The binder covered a strand near the C-terminus of its target, the Lrp/AsnC ligand-binding domain of a transcription regulator from candidate division MSBL1, along with part of a neighbouring helix. The binder itself was a 79-residue minibinder.

Target sequence: MPEAVVLIAAESRILARVKPSPEDILEKVSQLEGVQKAAVITGPYDIAAWVEADSMDKITQTLIEKIRSIEGVKKTVTHMVIRSK

Starting binder sequence: DPILLLELDKYNSPEDFKEDLANMPPEKYTYDLTPEDRAQIEKVLKMFGVDPKDFNGGGIAANPEKNLIIRVVEADDDQ

Predicted complex (target, then binder):
């Protein structure tokens, strides 16, 4: 089964002093089908998600685009496993 | 043999894409790619309209129309 790790950077800018929190984004990411685990993390990215789907196309064309549509998401970095051993 | 990852950096802002691409170091991976690894990489590259020849020369490829950078990276090289 194809798998990926998705790193999500949230907008850090304050627009009229209102922005989605990383916890708000995490909740929406966790509700998406195919997301096996997600967490708020430290470092240059705000959220990490482990995803699985029936095909690489579903990861790259469907799931990632749903993540990118979440308000407050600035950038996604998807790591797809080519070789795991 | 290391774990190999295909990294897709997808930006919501063209300005962020251009800045990161211009500042990205010229990286070459030193790993041998099996025919299976190469086929998988090429499948993903074709999905995103990226010329597979770019990985033959440097391991970084980009599609500016999608604000997308694609790289091969090693996950276990940091031991």

At the outset, the binder's first strand paired with the target strand running from Lys74 to Arg83, while its second helix reached target Ile82 and the helical residues Asp57 and Thr60. All structures and binding outcomes described here came from computation, and none was measured. Each design was made by editing the binder sequence of the running best, and was compared with it.

With phenylalanine in place of Glu7 and arginine in place of Lys10, the first design underperformed in silico, and both edits were dropped. Glu7 had lain against target Val77 and hydrogen-bonded to His79, while Lys10 had formed a salt bridge with target Glu65, close to the like charge of Arg68. No reliable pose was obtained, and neither edit could be singled out.

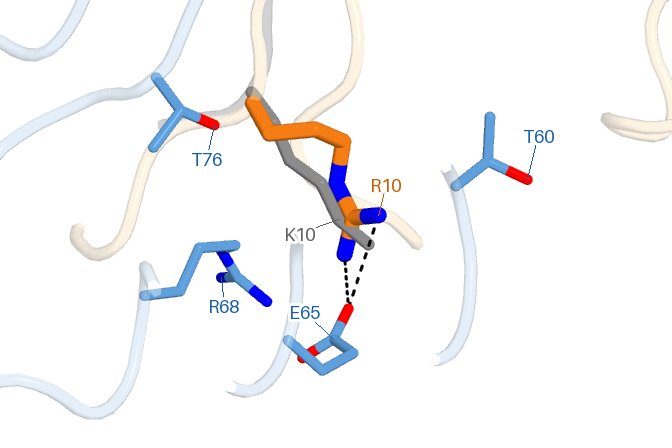
Arginine in place of binder Lys10, near target Thr60, Glu65, Arg68 and Thr76, with the old side chain in gray, the new one in orange and target residues in blue. These views use one predicted model apiece and draw its polar contacts as dashes; a bond that most other predictions lack is treated as absent in the text.

Leucine in place of Asp78 raised predicted affinity and was carried forward. The aspartate, in a binder loop, had made no stable contact, whereas leucine rested against target His79. A nonpolar side chain probably covered the histidine ring at a lower desolvation cost than a carboxylate would pay.

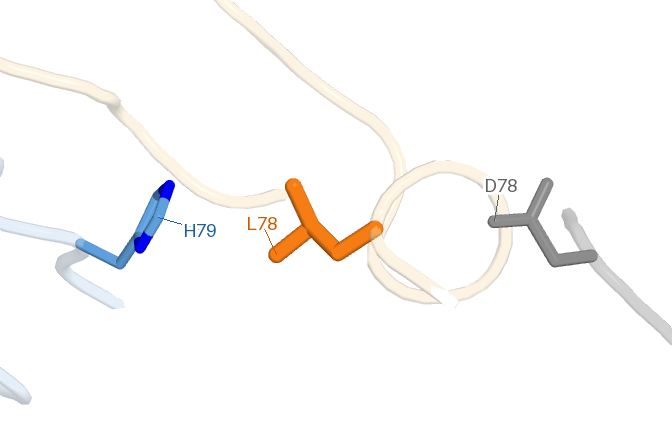
Leucine in place of Asp78 beside target His79, with the old binder laid onto the new pose.

Serine in place of Asn12 lowered predicted affinity and was not kept. From the loop after the first strand, the asparagine had hydrogen-bonded to target Arg68 and to the backbones of Arg68, Val73 and Lys74. The serine design could not be placed with confidence, but a short hydroxyl side chain seemed unlikely to sustain a network built around an amide.

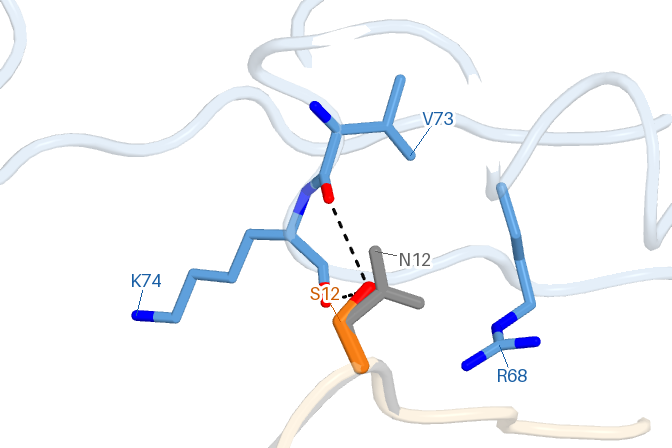
Serine in place of Asn12, near target Arg68, Val73 and Lys74.

The design with threonine in place of Asp9 outperformed the running best in silico and succeeded it. Aspartate had touched target Lys75 and Val77 and formed a salt bridge with the lysine; threonine kept only the Val77 contact. Its β-branched side chain favours strands, which may have outweighed the lost charge pair.

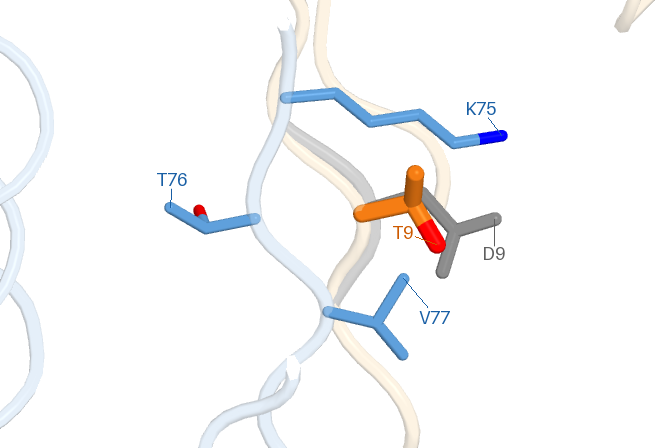
Threonine in place of Asp9, alongside target Lys75, Thr76 and Val77.

Tyrosine in place of Leu33 left predicted affinity about the same, and leucine stayed. Both residues only grazed target Arg83 from a binder loop, so the ring added no substantial contact.

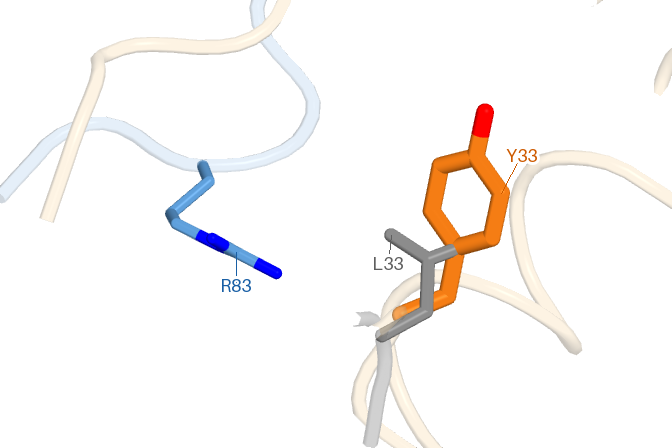
Tyrosine in place of Leu33, near target Arg83.

With glycine in place of Leu4, predicted affinity fell sharply, and the edit was discarded. Leucine had rested on target Arg83 and made backbone hydrogen bonds to both Ile82 and Arg83. Glycine kept only the bond to Ile82, and a new bond from binder Lys10 to the target Thr60 backbone did not compensate. Removing the side chain probably both stripped away packing and loosened this end of the strand.

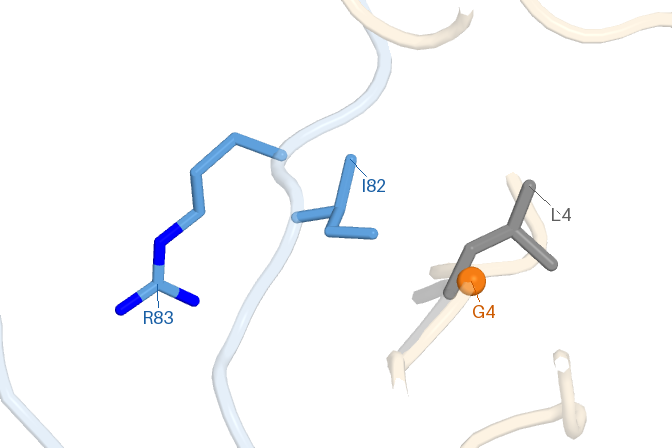
Glycine in place of Leu4, opposite target Ile82 and Arg83.

Methionine in place of Ile41, together with serine in place of Met47, made little difference in silico, and neither was retained. In the second helix, position 41 largely withdrew from target Ile82, and position 47 exchanged packing on target Asp57 for a backbone hydrogen bond to Gln61. Binder Leu4 gained contact with Ile82, so losses and gains may have balanced.

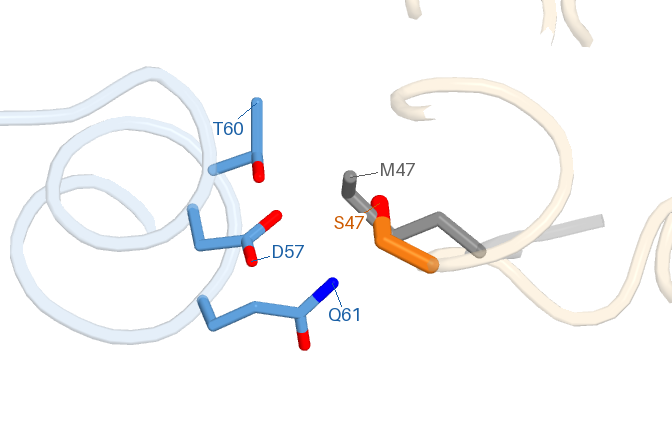
Serine in place of Met47, near target Asp57, Thr60 and Gln61.

Aspartate in place of Leu5 underperformed by a wide margin in silico and was rejected. The leucine had lain across target His79 and Val81, in the paired strand. Although the new pose was too uncertain to interpret, a charged residue with low strand propensity was plausibly a poor match for this largely nonpolar patch.

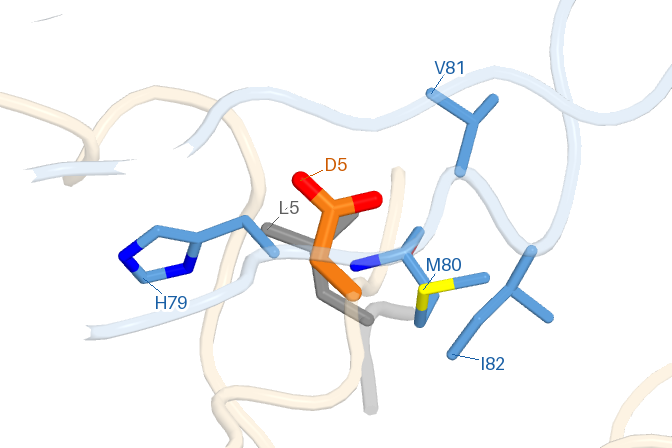
Aspartate in place of Leu5, opposite target His79, Met80, Val81 and Ile82.

The next design had isoleucine in place of Leu33, leucine in place of Phe48, tyrosine in place of Val73 and tyrosine in place of Leu78; predicted affinity fell steeply, and all were dropped. Position 33 lost its marginal contact with target Arg83, and position 48 nearly lost target Thr60. Binder Tyr73 gained a hydrogen bond to target His79, but positions 5 and 78 both stopped packing on that ring. Uncovering the histidine may have been costly, despite new binder contacts with target Thr60 and Gln61, though no single edit could be blamed.

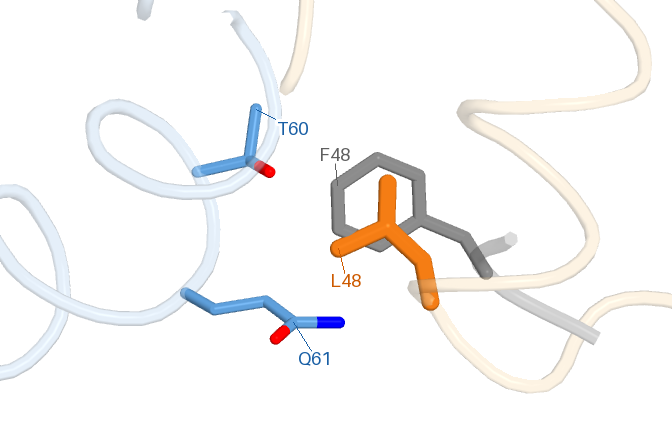
Leucine in place of Phe48, near target Thr60 and Gln61.

Isoleucine in place of Leu8 and glutamine in place of Lys10 together raised predicted affinity, giving a new running best. Isoleucine preserved the backbone bond to target Thr78 and the packing on Met80. Glutamine replaced the salt bridge to target Glu65 with a hydrogen bond and still lay against Arg68, now without a like charge. Binder Thr9, Gln40 and Met47 also gained contacts. Relief of repulsion and a more strand-favouring residue were both plausible causes, which this design could not separate.

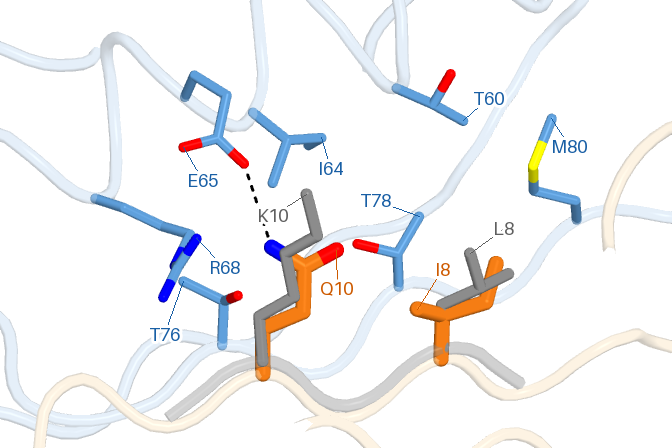
Isoleucine in place of Leu8 and glutamine in place of Lys10, with target Thr60, Ile64, Glu65, Arg68, Thr76, Thr78 and Met80.

Leucine in place of Glu7 performed on a par with the running best in silico and was set aside. It still packed on target His79 but gave up the hydrogen bond and the Val77 contact, while binder Leu5 and Thr9 lost some packing. The glutamate's hydrogen bond thus appeared dispensable, although the contacts did not show what offset these losses.

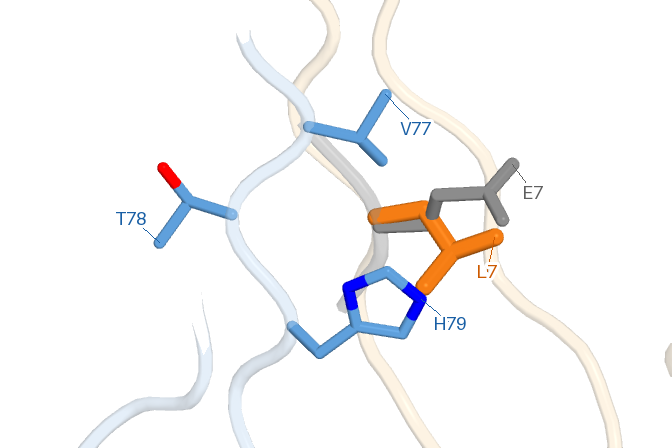
Leucine in place of Glu7, alongside target Val77, Thr78 and His79.

Predicted affinity also held steady with phenylalanine in place of Gln10, so glutamine remained. The ring lost the hydrogen bond to target Glu65 but packed on Ile64 as well as Arg68, and the backbone bond to Thr76 persisted. Added nonpolar contact may have made up for this loss and for those at binder positions 8, 11 and 12.

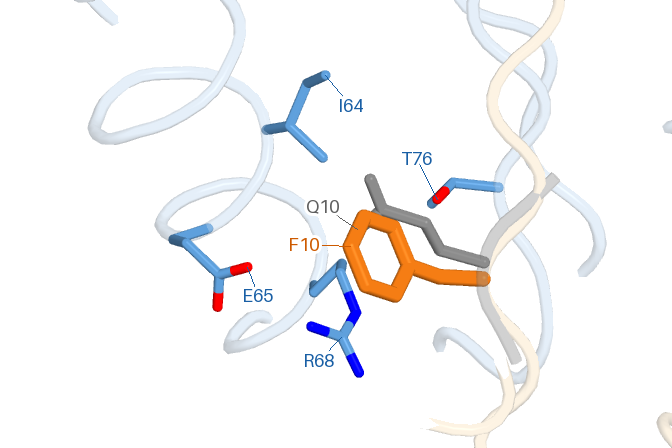
Phenylalanine in place of Gln10, near target Ile64, Glu65, Arg68 and Thr76.

Phenylalanine in place of Leu6 caused a large fall in predicted affinity and was discarded. The ring still touched target Ile82, but the backbone bond to Met80 disappeared, as did those from binder Leu4 to target Ile82 and Arg83. Binder Val44 and Met47 gained contact with Met80. The ring was probably too bulky to fit here without disturbing its neighbours.

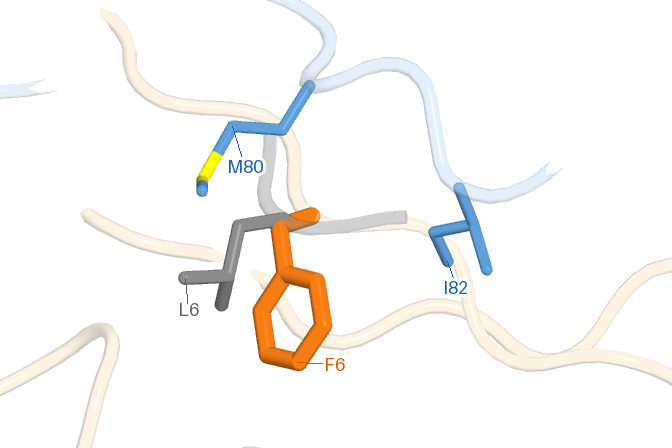
Phenylalanine in place of Leu6, beside target Met80 and Ile82.

A design combining phenylalanine in place of Leu6, tyrosine in place of Asp20, valine in place of Thr34 and arginine in place of Gln40 underperformed in silico and was not adopted. This time the phenylalanine kept its backbone bond and packed on target Met80 and Ile82, so it did not inevitably break the pairing. However, position 20 lost its salt bridge to target Lys75, position 34 its faint contact with Arg83, and position 40 its contacts with Met56 and the Val81 backbone. Binder positions 8 to 10 also lost contacts, leaving several possible causes.

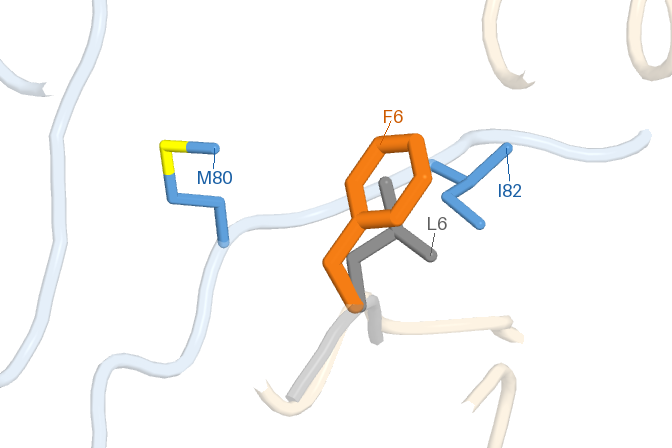
Phenylalanine in place of Leu6 in the combined design, with target Met80 and Ile82.

With glycine in place of Asp1, glutamate in place of Ile3, tyrosine in place of Lys43 and lysine in place of Glu74, predicted affinity rose, and all were carried forward. Gly1 formed a backbone bond to target Lys85. Where isoleucine had only brushed the target, Glu3 made a backbone bond and a salt bridge to Arg83 and lay against Lys85. Tyr43 newly packed on and hydrogen-bonded to target Asp57, while binder position 74 stayed out of contact. Longer strand pairing and complementary charge offered a likely explanation, although no edit was tested alone.

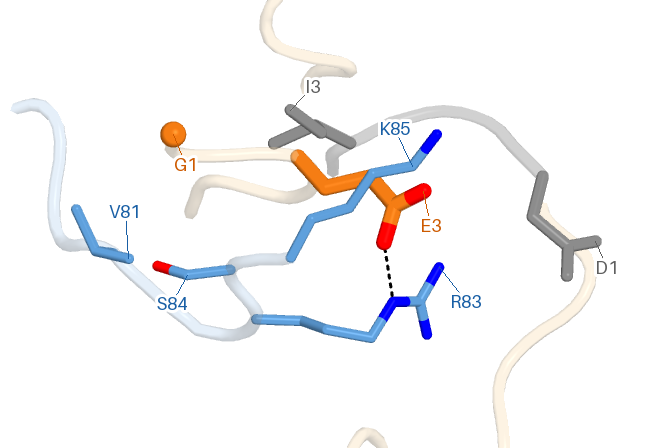
Glycine in place of Asp1 and glutamate in place of Ile3, along target Val81, Arg83, Ser84 and Lys85.

Lysine in place of Gln40, paired with valine in place of Leu68, outperformed the running best in silico, and both were kept. Lysine retained the packing on target Met56 and Ile82 and added a hydrogen bond to the Ile82 backbone, as suits a long aliphatic chain ending in a donor. Binder Met47 gained packing on target Gln61. Binder position 68 made no stable contact before or after, but an indirect contribution could not be excluded.

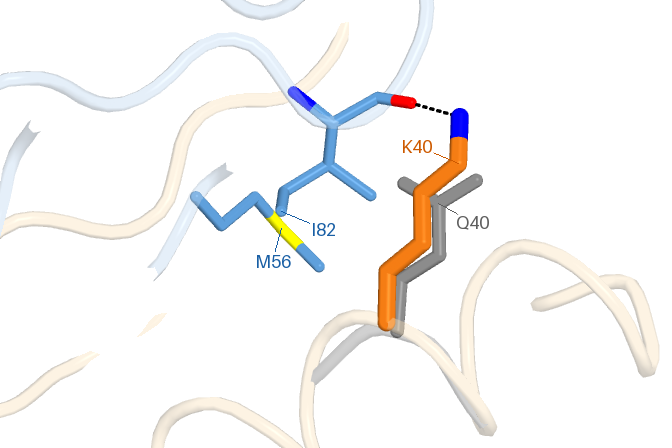
Lysine in place of Gln40, near target Met56 and Ile82.

Aspartate in place of Glu3 and methionine in place of Leu4 brought no clear change in predicted affinity and were not retained. The shorter acid kept the salt bridge to target Arg83. Methionine kept both backbone bonds and the packing on Arg83, though not on Ile82. These conservative edits seemed to preserve what the strand needed.

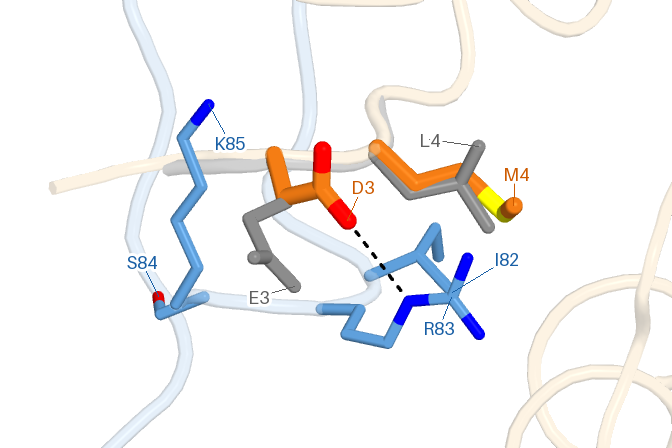
Aspartate in place of Glu3 and methionine in place of Leu4, opposite target Ile82, Arg83, Ser84 and Lys85.

Leucine in place of Tyr43 matched the running best in silico without displacing it. Contact with target Asp57, including the hydrogen bond, was lost, but leucine still packed on Met56, now joined by binder Val44. Covering the methionine may therefore have mattered more than the hydroxyl did.

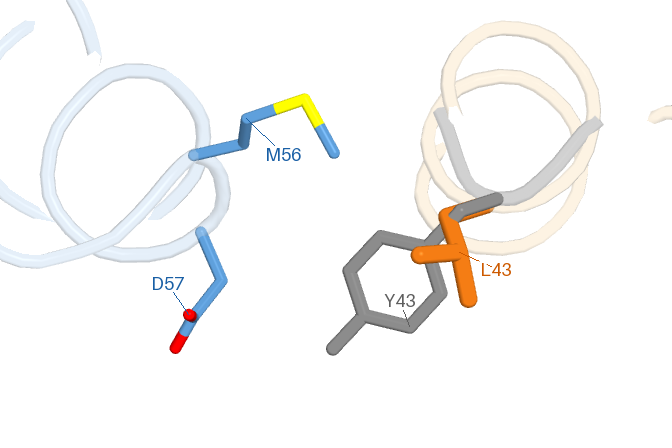
Leucine in place of Tyr43, near target Met56 and Asp57.

Valine in place of Leu5, isoleucine in place of Leu6, glutamate in place of Asp37 and phenylalanine in place of Tyr43 left predicted affinity essentially unchanged, and none was kept. The two strand residues reproduced the leucines' contacts. Glu37 held the salt bridge to target Arg83 but left Ile82, and Phe43 kept Met56 but left Asp57. Binder Lys40 and Met47 also lost contacts, suggesting some tolerance along the helix while the strand stayed paired.

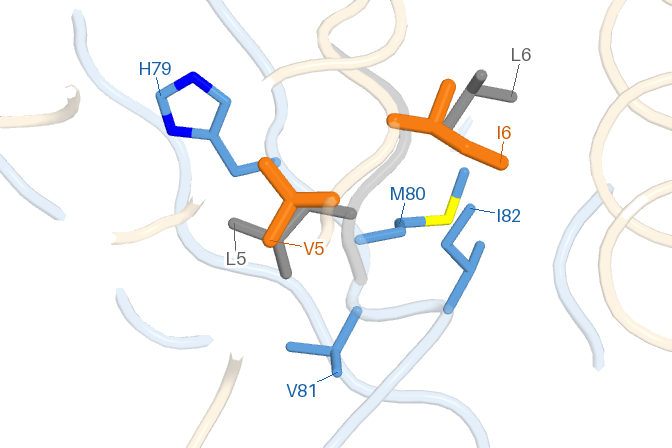
Valine in place of Leu5 and isoleucine in place of Leu6, opposite target His79, Met80, Val81 and Ile82.

The best design overall was therefore the one that introduced Lys40 and Val68, and it also carried Gly1, Glu3, Ile8, Thr9, Gln10, Tyr43, Lys74 and Leu78. It far outperformed the starting binder in silico, with a confidently predicted interface.

Final binder sequence: GPELLLEITQYNSPEDFKEDLANMPPEKYTYDLTPEDRAKIEYVLKMFGVDPKDFNGGGIAANPEKNVIIRVVKADDLQ

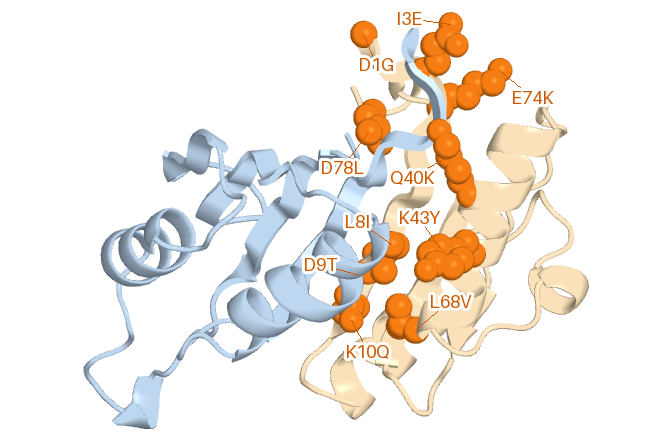
The final complex, with the target in pale blue, the binder in pale orange and side chains that differ from the start as orange spheres.

The predictions favoured a binder whose first strand paired with the target all the way from Lys74 to Lys85. Binder positions 4 to 6 suited medium-sized nonpolar side chains, packed against target His79, Val81, Ile82 and Arg83, with Leu78 adding cover on the histidine. Further along, the preferred combination was β-branched residues at 8 and 9, an uncharged residue at 10 beside target Arg68, and asparagine at 12. Acidic residues at binder positions 3 and 37 complemented target Arg83, while the second helix supplied Lys40 against target Ile82 and a large nonpolar or aromatic residue at 43 against target Met56. The predictions argued against glycine at 4, aspartate at 5, phenylalanine at 6 and serine at 12, and more tentatively against uncovering target His79.